# Tuning a nanobody against a PD(D/E)XK endonuclease domain

The starting design is a 124-residue nanobody that sets all three of its binding loops, or CDRs, against a PD(D/E)XK endonuclease domain-containing protein from a Flammeovirgaceae bacterium.

Target sequence: MTTIRKGRIGELEVTQDLLKKGWNVYSPVVDDHGIDLVAEKGNITHHIQVKTKRPSKGKTSIEVVIRIPSKADYLAVPLAMHKCVCYIPVDVSVESFKNKKSIALAFKKSKNGQVVDRNWYEDYLELPE

Starting nanobody: QVQLVESGGGLVQAGGSLKVSCAASGRTFKTATYAWFRQAPGKEREFVSGIGPFGSTDYADSVKGRFTISRDNTKNTVSLQMDSLKPEDTAVYYCAATYRGSSSLKNEDAMQYWGQGTQVTVSS

Predicted structure:
Amino acid sequence: MTTIRKGRIGELEVTQDLLKKGWNVYSPVVDDHGIDLVAEKGNITHHIQVKTKRPSKGKTSIEVVIRIPSKADYLAVPLAMHKCVCYIPVDVSVESFKNKKSIALAFKKSKNGQVVDRNWYEDYLELPE
Amino acid sequence: QVQLVESGGGLVQAGGSLKVSCAASGRTFKTATYAWFRQAPGKEREFVSGIGPFGSTDYADSVKGRFTISRDNTKNTVSLQMDSLKPEDTAVYYCAATYRGSSSLKNEDAMQYWGQGTQVTVSS
């Protein structure tokens, strides 16, 4: 399966999730890099870039990379193994990071069971209204 | 549904330091962007500093190098450490928050929730 087809499948997965949650979804007429979808509900509009991930078996987290600068308001990360989509806010400044910020999106607690302030995927399941 | 309560304002002499804090409640703290704005008498409210959910920060040019924004996701607080204070820093300082992504940290119109403000007065 080509990279283009994988990307389009990811966009369709995100579109399905947003439609189920009551969002209107629009695609750009021009393939202008950085925005794959536009979600709208009432007076709220979010520009969305889709990031398709295929984590290795047994991984407890994935890396999500935010490019700087970005035109998107959110990165949408479909997670097929969890049957969900995560919506990661794009909220970065060039003063803090030069050209990218990596975050770890966690699926499971570490074996130690210690309470750690992590980016749990469950905290990002909703696109904010 | 989100409440923001500022604290820590007061009177300080020029060259001094002060820390203002903002306690947030009502929604998940760690997924929001927080910002400080200030308004001096007779002036429009202006951006001071902002902090995103993943560690991005931004500062107004007039406070760079003197002010430091931070957040504590375990205490649900945002803080602004203000050093080398000048009389020109005298203002009401407002905490603001948004859950909508990728606005400029400086964009007042993107902020969904506002606190009531805390007075900071810097004397000569």

All structures and effects on binding described here are computed, not measured. Residues are numbered sequentially along each chain, rather than by an antibody convention.

In CDR1, K30 forms salt bridges with target D117 and D123, and T31 rests on target Y124. In CDR2, P53 lies against target P89 and D91, while F54 sits among target I88, P89, I103, N119 and Y124. In CDR3, Y99 meets target Y74 and P128, and R100 leans on target I44 and H46. Each variant is built on and compared with the working design, the best one so far.

## D58G

With D58G, predicted binding is essentially unchanged. The framework aspartate sits near target E95, and glycine removes this pairing of negative charges while making little contact itself. The repulsion therefore seems to cost little, and the mutation is not kept.

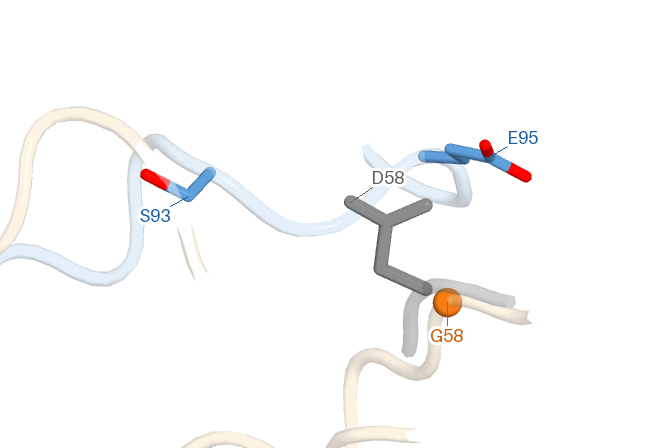
D58G near target S93 and E95, with the old side chain in gray, the new one in orange and target residues in blue. Here and below, any dashes link polar atoms that lie close in one sampled model; the text follows the consensus of the predictions, so the two can differ.

## T31I/T33D

The calculation shows no clear preference for T31I/T33D. In CDR1, isoleucine rests on target Y124 as threonine does, and position 33 finds no lasting partner in either form. Binder S56 loses a hydrogen bond to the target S93 backbone. The working design stays as it is.

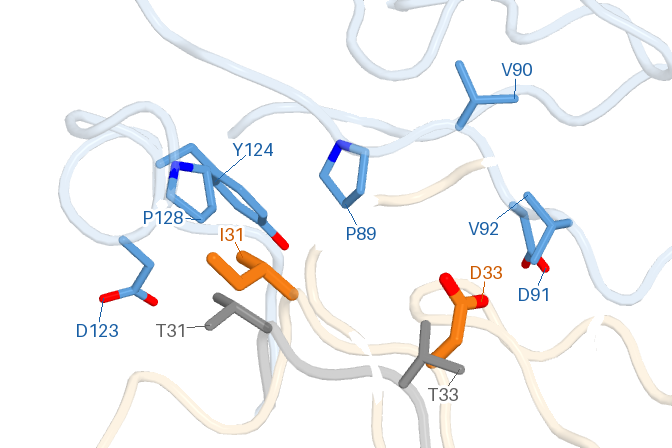
T31I/T33D with target residues including P89, D91 and Y124.

## K30Y/D58Y

K30Y/D58Y is strongly disfavored by the calculation, and the nanobody can no longer be placed reliably. A neutral tyrosine cannot replace the salt bridges from K30 to target D117 and D123. That is a plausible cause, although the added bulk at framework position 58 may also matter.

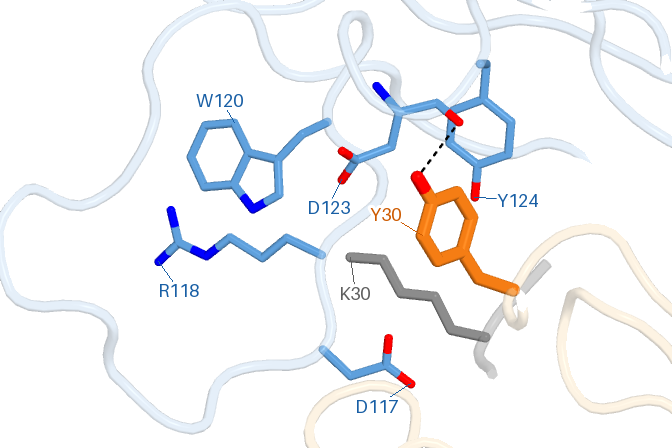
K30Y with target D117, R118, W120, D123 and Y124.

## Y99N/G101S

Y99N/G101S leaves predicted binding about the same and is not adopted. Binder position 99 hydrogen-bonds to target Y74 through its backbone, so asparagine can keep that bond, and it also still meets target P128. S101 settles against target D73 and some packing appears elsewhere, without a net benefit.

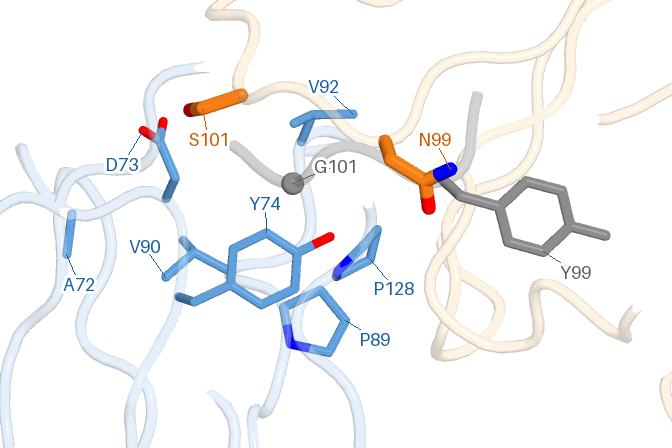
Y99N/G101S with target residues including D73, Y74 and P128.

## G52Y/S56G

G52Y/S56G is predicted to bind better and becomes the working design. In CDR2, G52 only grazes target D91, whereas tyrosine lies across target D91, V92 and S93, the stretch previously covered by S56. The serine's hydrogen bonds disappear, as do backbone bonds from binder F54 and T57 to target K101 and S93, while binder T31 gains contact with target P89. A broad ring may suit this surface better, with G56 making room, but neither mutation is tested alone.

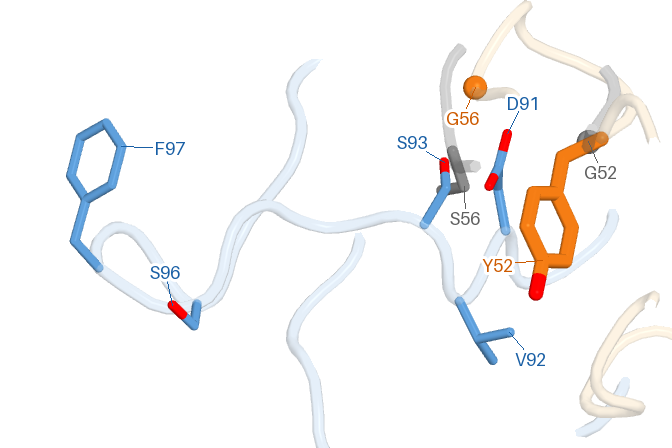
G52Y/S56G with target residues including D91, V92 and S93.

## T31Q

Predicted binding is improved by T31Q, which is carried forward. Glutamine retains threonine's contacts with target P89 and Y124, reaches target P128, and hydrogen-bonds to the target backbone at Y87 and E126. Its longer side chain probably helps by delivering an amide to main-chain groups beyond threonine's reach.

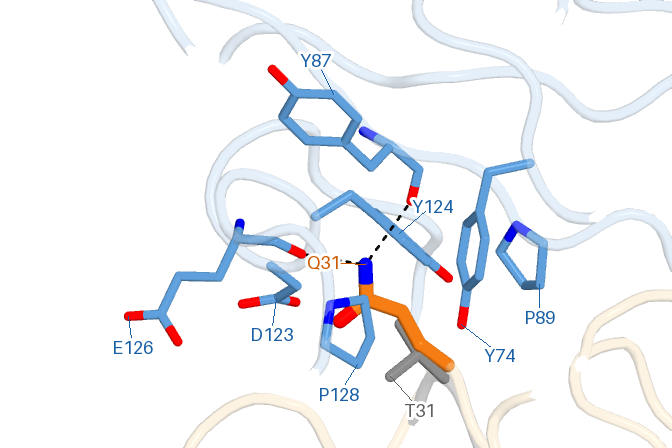
T31Q with target residues including Y87, P89, Y124, E126 and P128.

## F54V

F54V is expected to reduce affinity sharply. In the working design, the CDR2 phenylalanine occupies a largely hydrophobic pocket lined by target I66, I88, P89, I103, N119 and Y124. Valine loses all of these, meeting only target D91 and K101. Its backbone bond to D91 survives, so the penalty most likely comes from leaving the pocket empty. F54 stays.

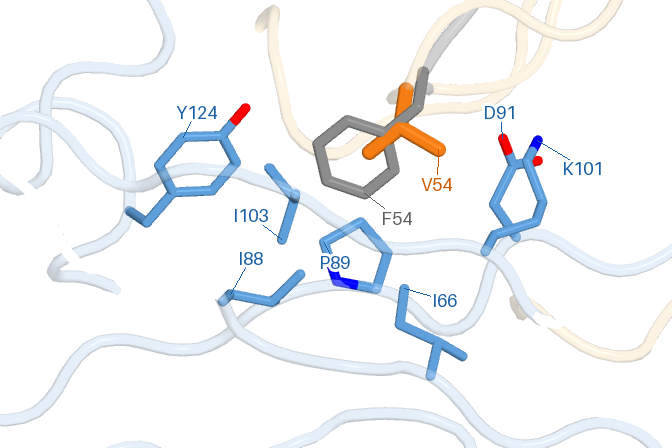
F54V with target residues including I66, I88, I103 and Y124.

## Q31I/Y99E

Q31I/Y99E is predicted to destabilize the complex and is dropped. Isoleucine preserves the packing of Q31 but cannot hydrogen-bond to the target backbone at Y87 and E126. E99 keeps the tyrosine's contacts, while binder T28 loses contact with target P128 and binder Y113 its bond to target E129. The missing amide is a likely cause, though the new charge near this acidic tail could contribute.

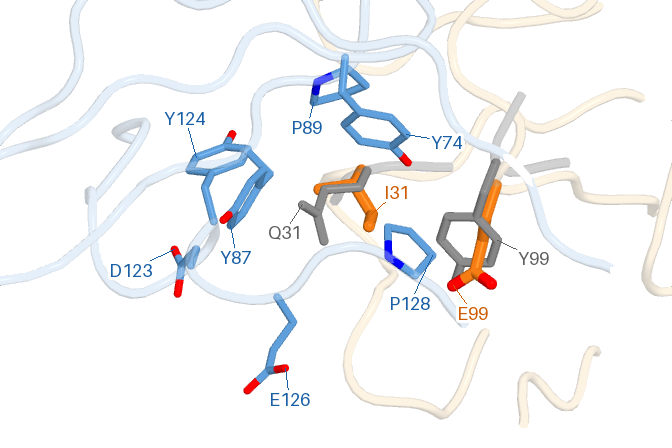
Q31I/Y99E with target residues including Y74, Y87, E126 and P128.

## P53R/Y99L

The calculation heavily disfavors P53R/Y99L and yields no dependable bound arrangement. The compact CDR2 proline fits against target P89 and D91 and may shape the loop that presents F54. A long, flexible arginine could upset both roles, but its effect cannot be separated from that of L99 in CDR3.

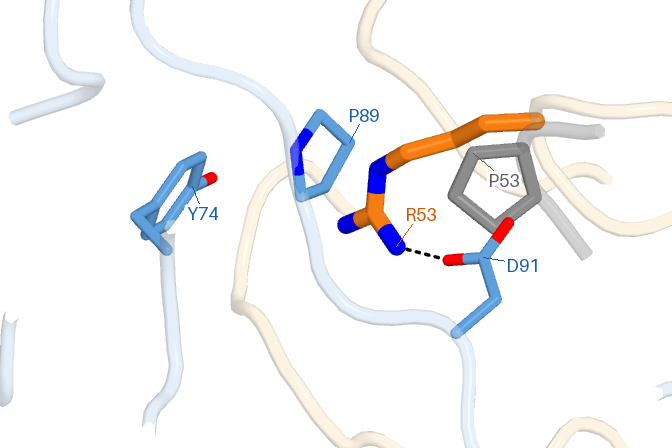
P53R with target Y74, P89 and D91.

## T28L/G101N

Predicted binding is reduced for T28L/G101N, so neither mutation is kept. In CDR1, leucine adds target E126 to threonine's contact with P128. In CDR3, asparagine only skims the target, much as glycine does. Binder Y113 loses its bond to the target E129 backbone, but otherwise the contacts offer little explanation.

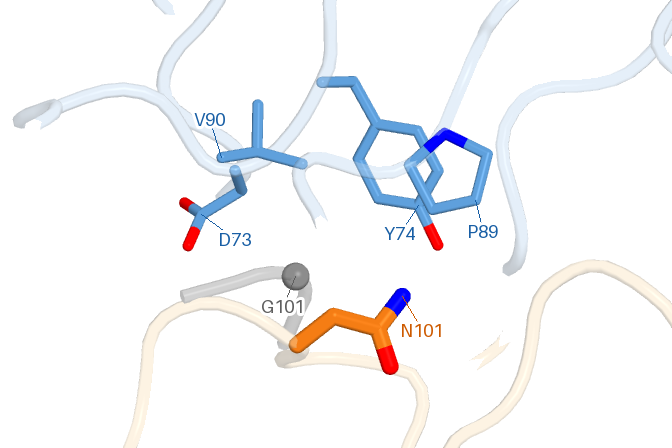
G101N with target D73, Y74, P89 and V90.

## R100Y/G101T

R100Y/G101T is predicted to stabilize the complex and becomes the working design. Before these mutations, both CDR3 positions are only loosely engaged. Y100 now lies against target H46 and D73 and hydrogen-bonds to the target T45 backbone. T101 bonds to the target backbone at V90 through its hydroxyl and at V92 through its own main chain. Binder S102 trades a bond to target D73 for a main-chain pairing with V90. Together, the mutations appear to fasten CDR3 along exposed target backbone.

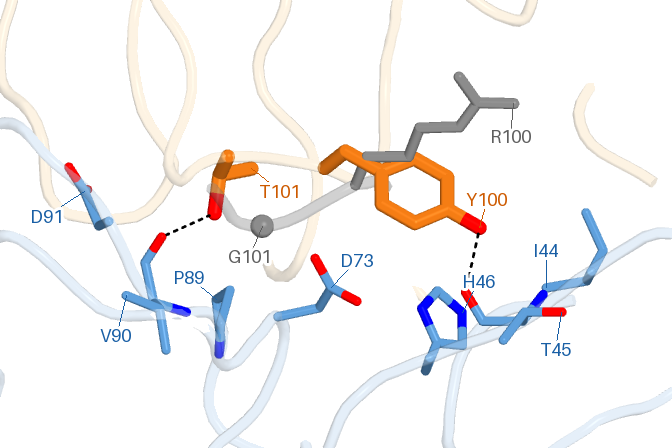
R100Y/G101T with target residues including T45, H46, D73 and V90.

## T28W/Y100N

T28W/Y100N is predicted to bind much worse. The shorter N100 gives up the tyrosine's bond to target T45 and its close fit against H46 and D73. W28 adds contact with target E129, but binder R27, K30 and Q31 lose interactions with target E126, R118 and Y87, respectively. New bonds from binder Q31 and T101 evidently do not compensate, and either mutation could be responsible.

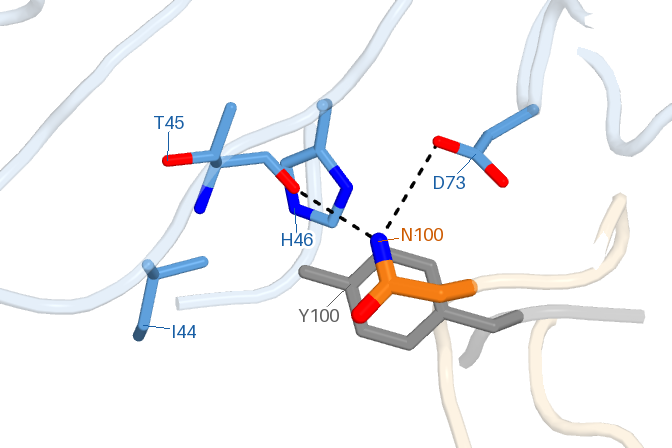
Y100N with target I44, T45, H46 and D73.

## Q31R/T101Y

A large loss of affinity is expected for Q31R/T101Y, whose position on the target is too uncertain to read contacts from. Both original binder residues hydrogen-bond to target backbone. Their larger replacements may not fit at such close range, and the working design keeps Q31 and T101.

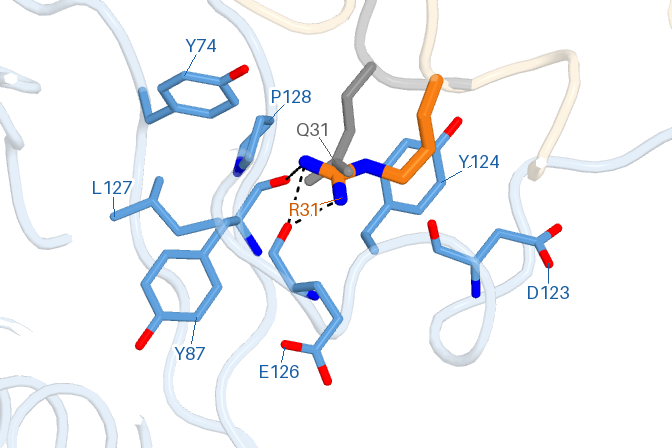
Q31R with target residues including Y74, Y87, Y124 and E126.

## Y52F/T101I

Y52F/T101I is disfavored by the calculation. F52 covers the same target stretch as tyrosine, D91 to S93. Isoleucine is branched like threonine but lacks its hydroxyl, and it exchanges the bonds to target V90 and V92 for packing along P89 to D91. Binder S102 also loses its main-chain bond, and binder Y100 its contact with target D73. This points to position 101 without proving that the Y52 hydroxyl is dispensable.

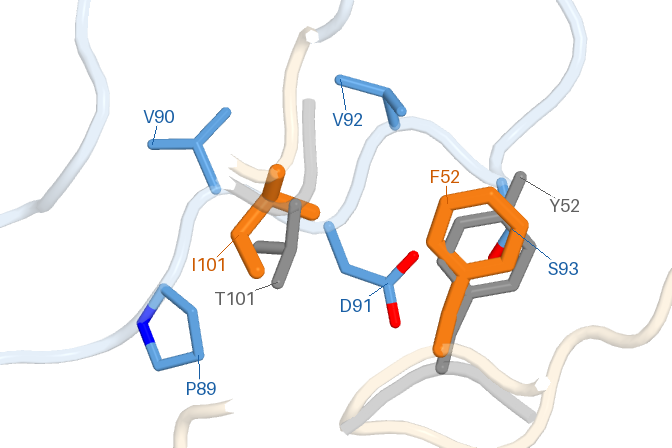
Y52F/T101I with target P89 through S93.

## P53D/S103H

With P53D/S103H, predicted binding is greatly reduced, and no trustworthy complex emerges. Aspartate removes proline's rigidity and would put a negative charge beside target D91. Binder S103 only brushes target V92, making position 53 the likelier cause, although histidine could crowd CDR3.

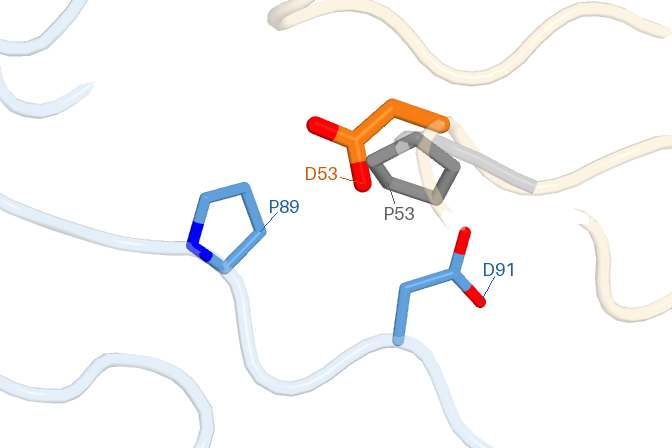
P53D with target P89 and D91.

## P53I/F54H

P53I/F54H is predicted to destabilize the complex severely, leaving its geometry unresolved. Isoleucine lifts proline's constraint on the CDR2 backbone, while histidine offers a smaller, more polar ring to the pocket around target I88 and I103. Either change could unseat the loop.

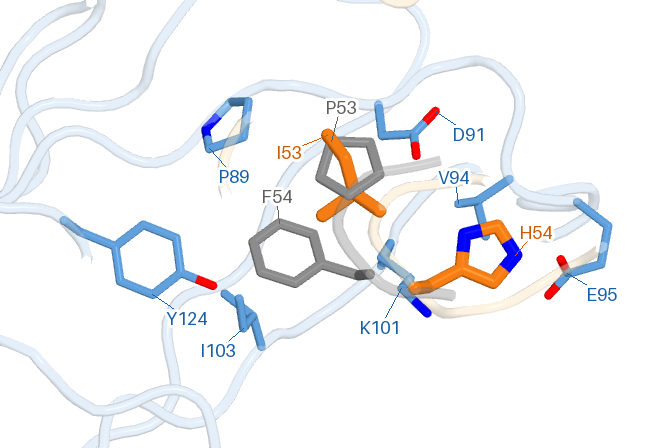
P53I/F54H with target residues including P89, D91, I103 and Y124.

## T28Y

T28Y is expected to reduce affinity and is not retained. Tyrosine keeps the contact with target P128 and adds packing and a hydrogen bond to target E126. However, binder R27 loses its packing against E126, and binder Q31 and Y113 lose bonds to target Y74 and E129. The larger side chain seems to gain its contacts at the expense of its neighbors.

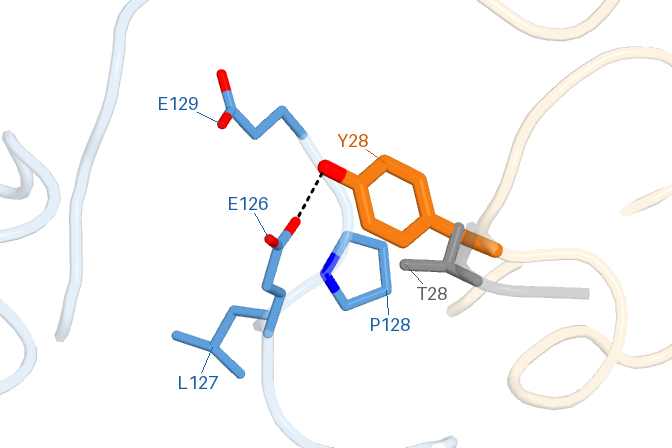
T28Y with target E126, L127, P128 and E129.

## Q31A/G55T

Q31A/G55T is predicted to bind far worse. Alanine retains only the contact with target P89, losing the hydrogen bonds to target Y74, Y87 and E126 and the packing against Y124 and P128. In CDR2, T55 makes only glancing contact. Losing the glutamine probably explains much of the result, though replacing a loop glycine may also add strain.

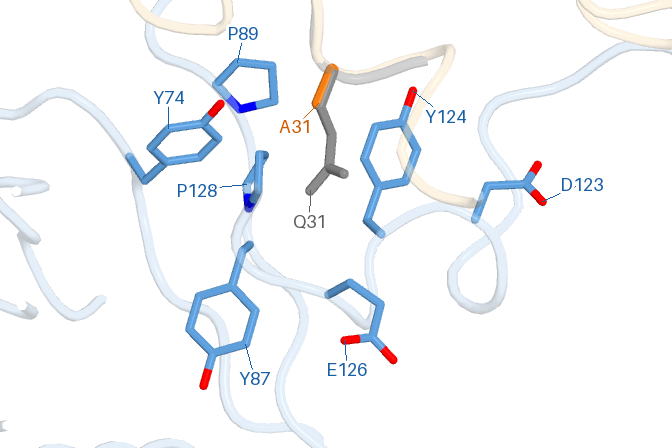
Q31A with target residues including Y87, P89, Y124 and E126.

## T31Q/G52Y/S56G/R100Y/G101T together

The best design overall carries T31Q/G52Y/S56G/R100Y/G101T. It is predicted to bind far better than the starting nanobody, and its interface is modelled with confidence.

Final nanobody: QVQLVESGGGLVQAGGSLKVSCAASGRTFKQATYAWFRQAPGKEREFVSGIYPFGGTDYADSVKGRFTISRDNTKNTVSLQMDSLKPEDTAVYYCAATYYTSSSLKNEDAMQYWGQGTQVTVSS

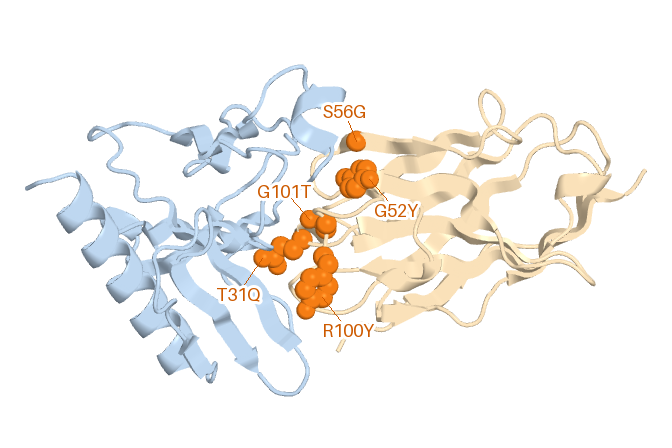
The final complex, with the target in pale blue, the nanobody in pale orange and the side chains that differ from the start as orange spheres.

## What this target wants from a binder

The predictions favor a filled hydrophobic pocket flanked by hydrogen bonds to exposed target backbone. In CDR2, this means phenylalanine at 54, proline beside it at 53, and an aromatic ring at 52, paired with glycine at 56, over target D91 to S93. In CDR1, glutamine at 31 combines reach with hydrogen bonding, and lysine at 30 complements target D123. In CDR3, the favored pair is tyrosine at 100, reaching the target T45 backbone, and a small hydroxyl-bearing threonine at 101, following target V90 to V92.

The predictions argue against shrinking binder F54 or adding bulk at 28, even when that bulk makes new contacts. They also disfavor the variants that replace K30, Q31, P53, Y100 or T101, although that evidence comes from paired mutations. Glycine at 58 and asparagine at 99 appear tolerated in the starting design, but bring no predicted gain.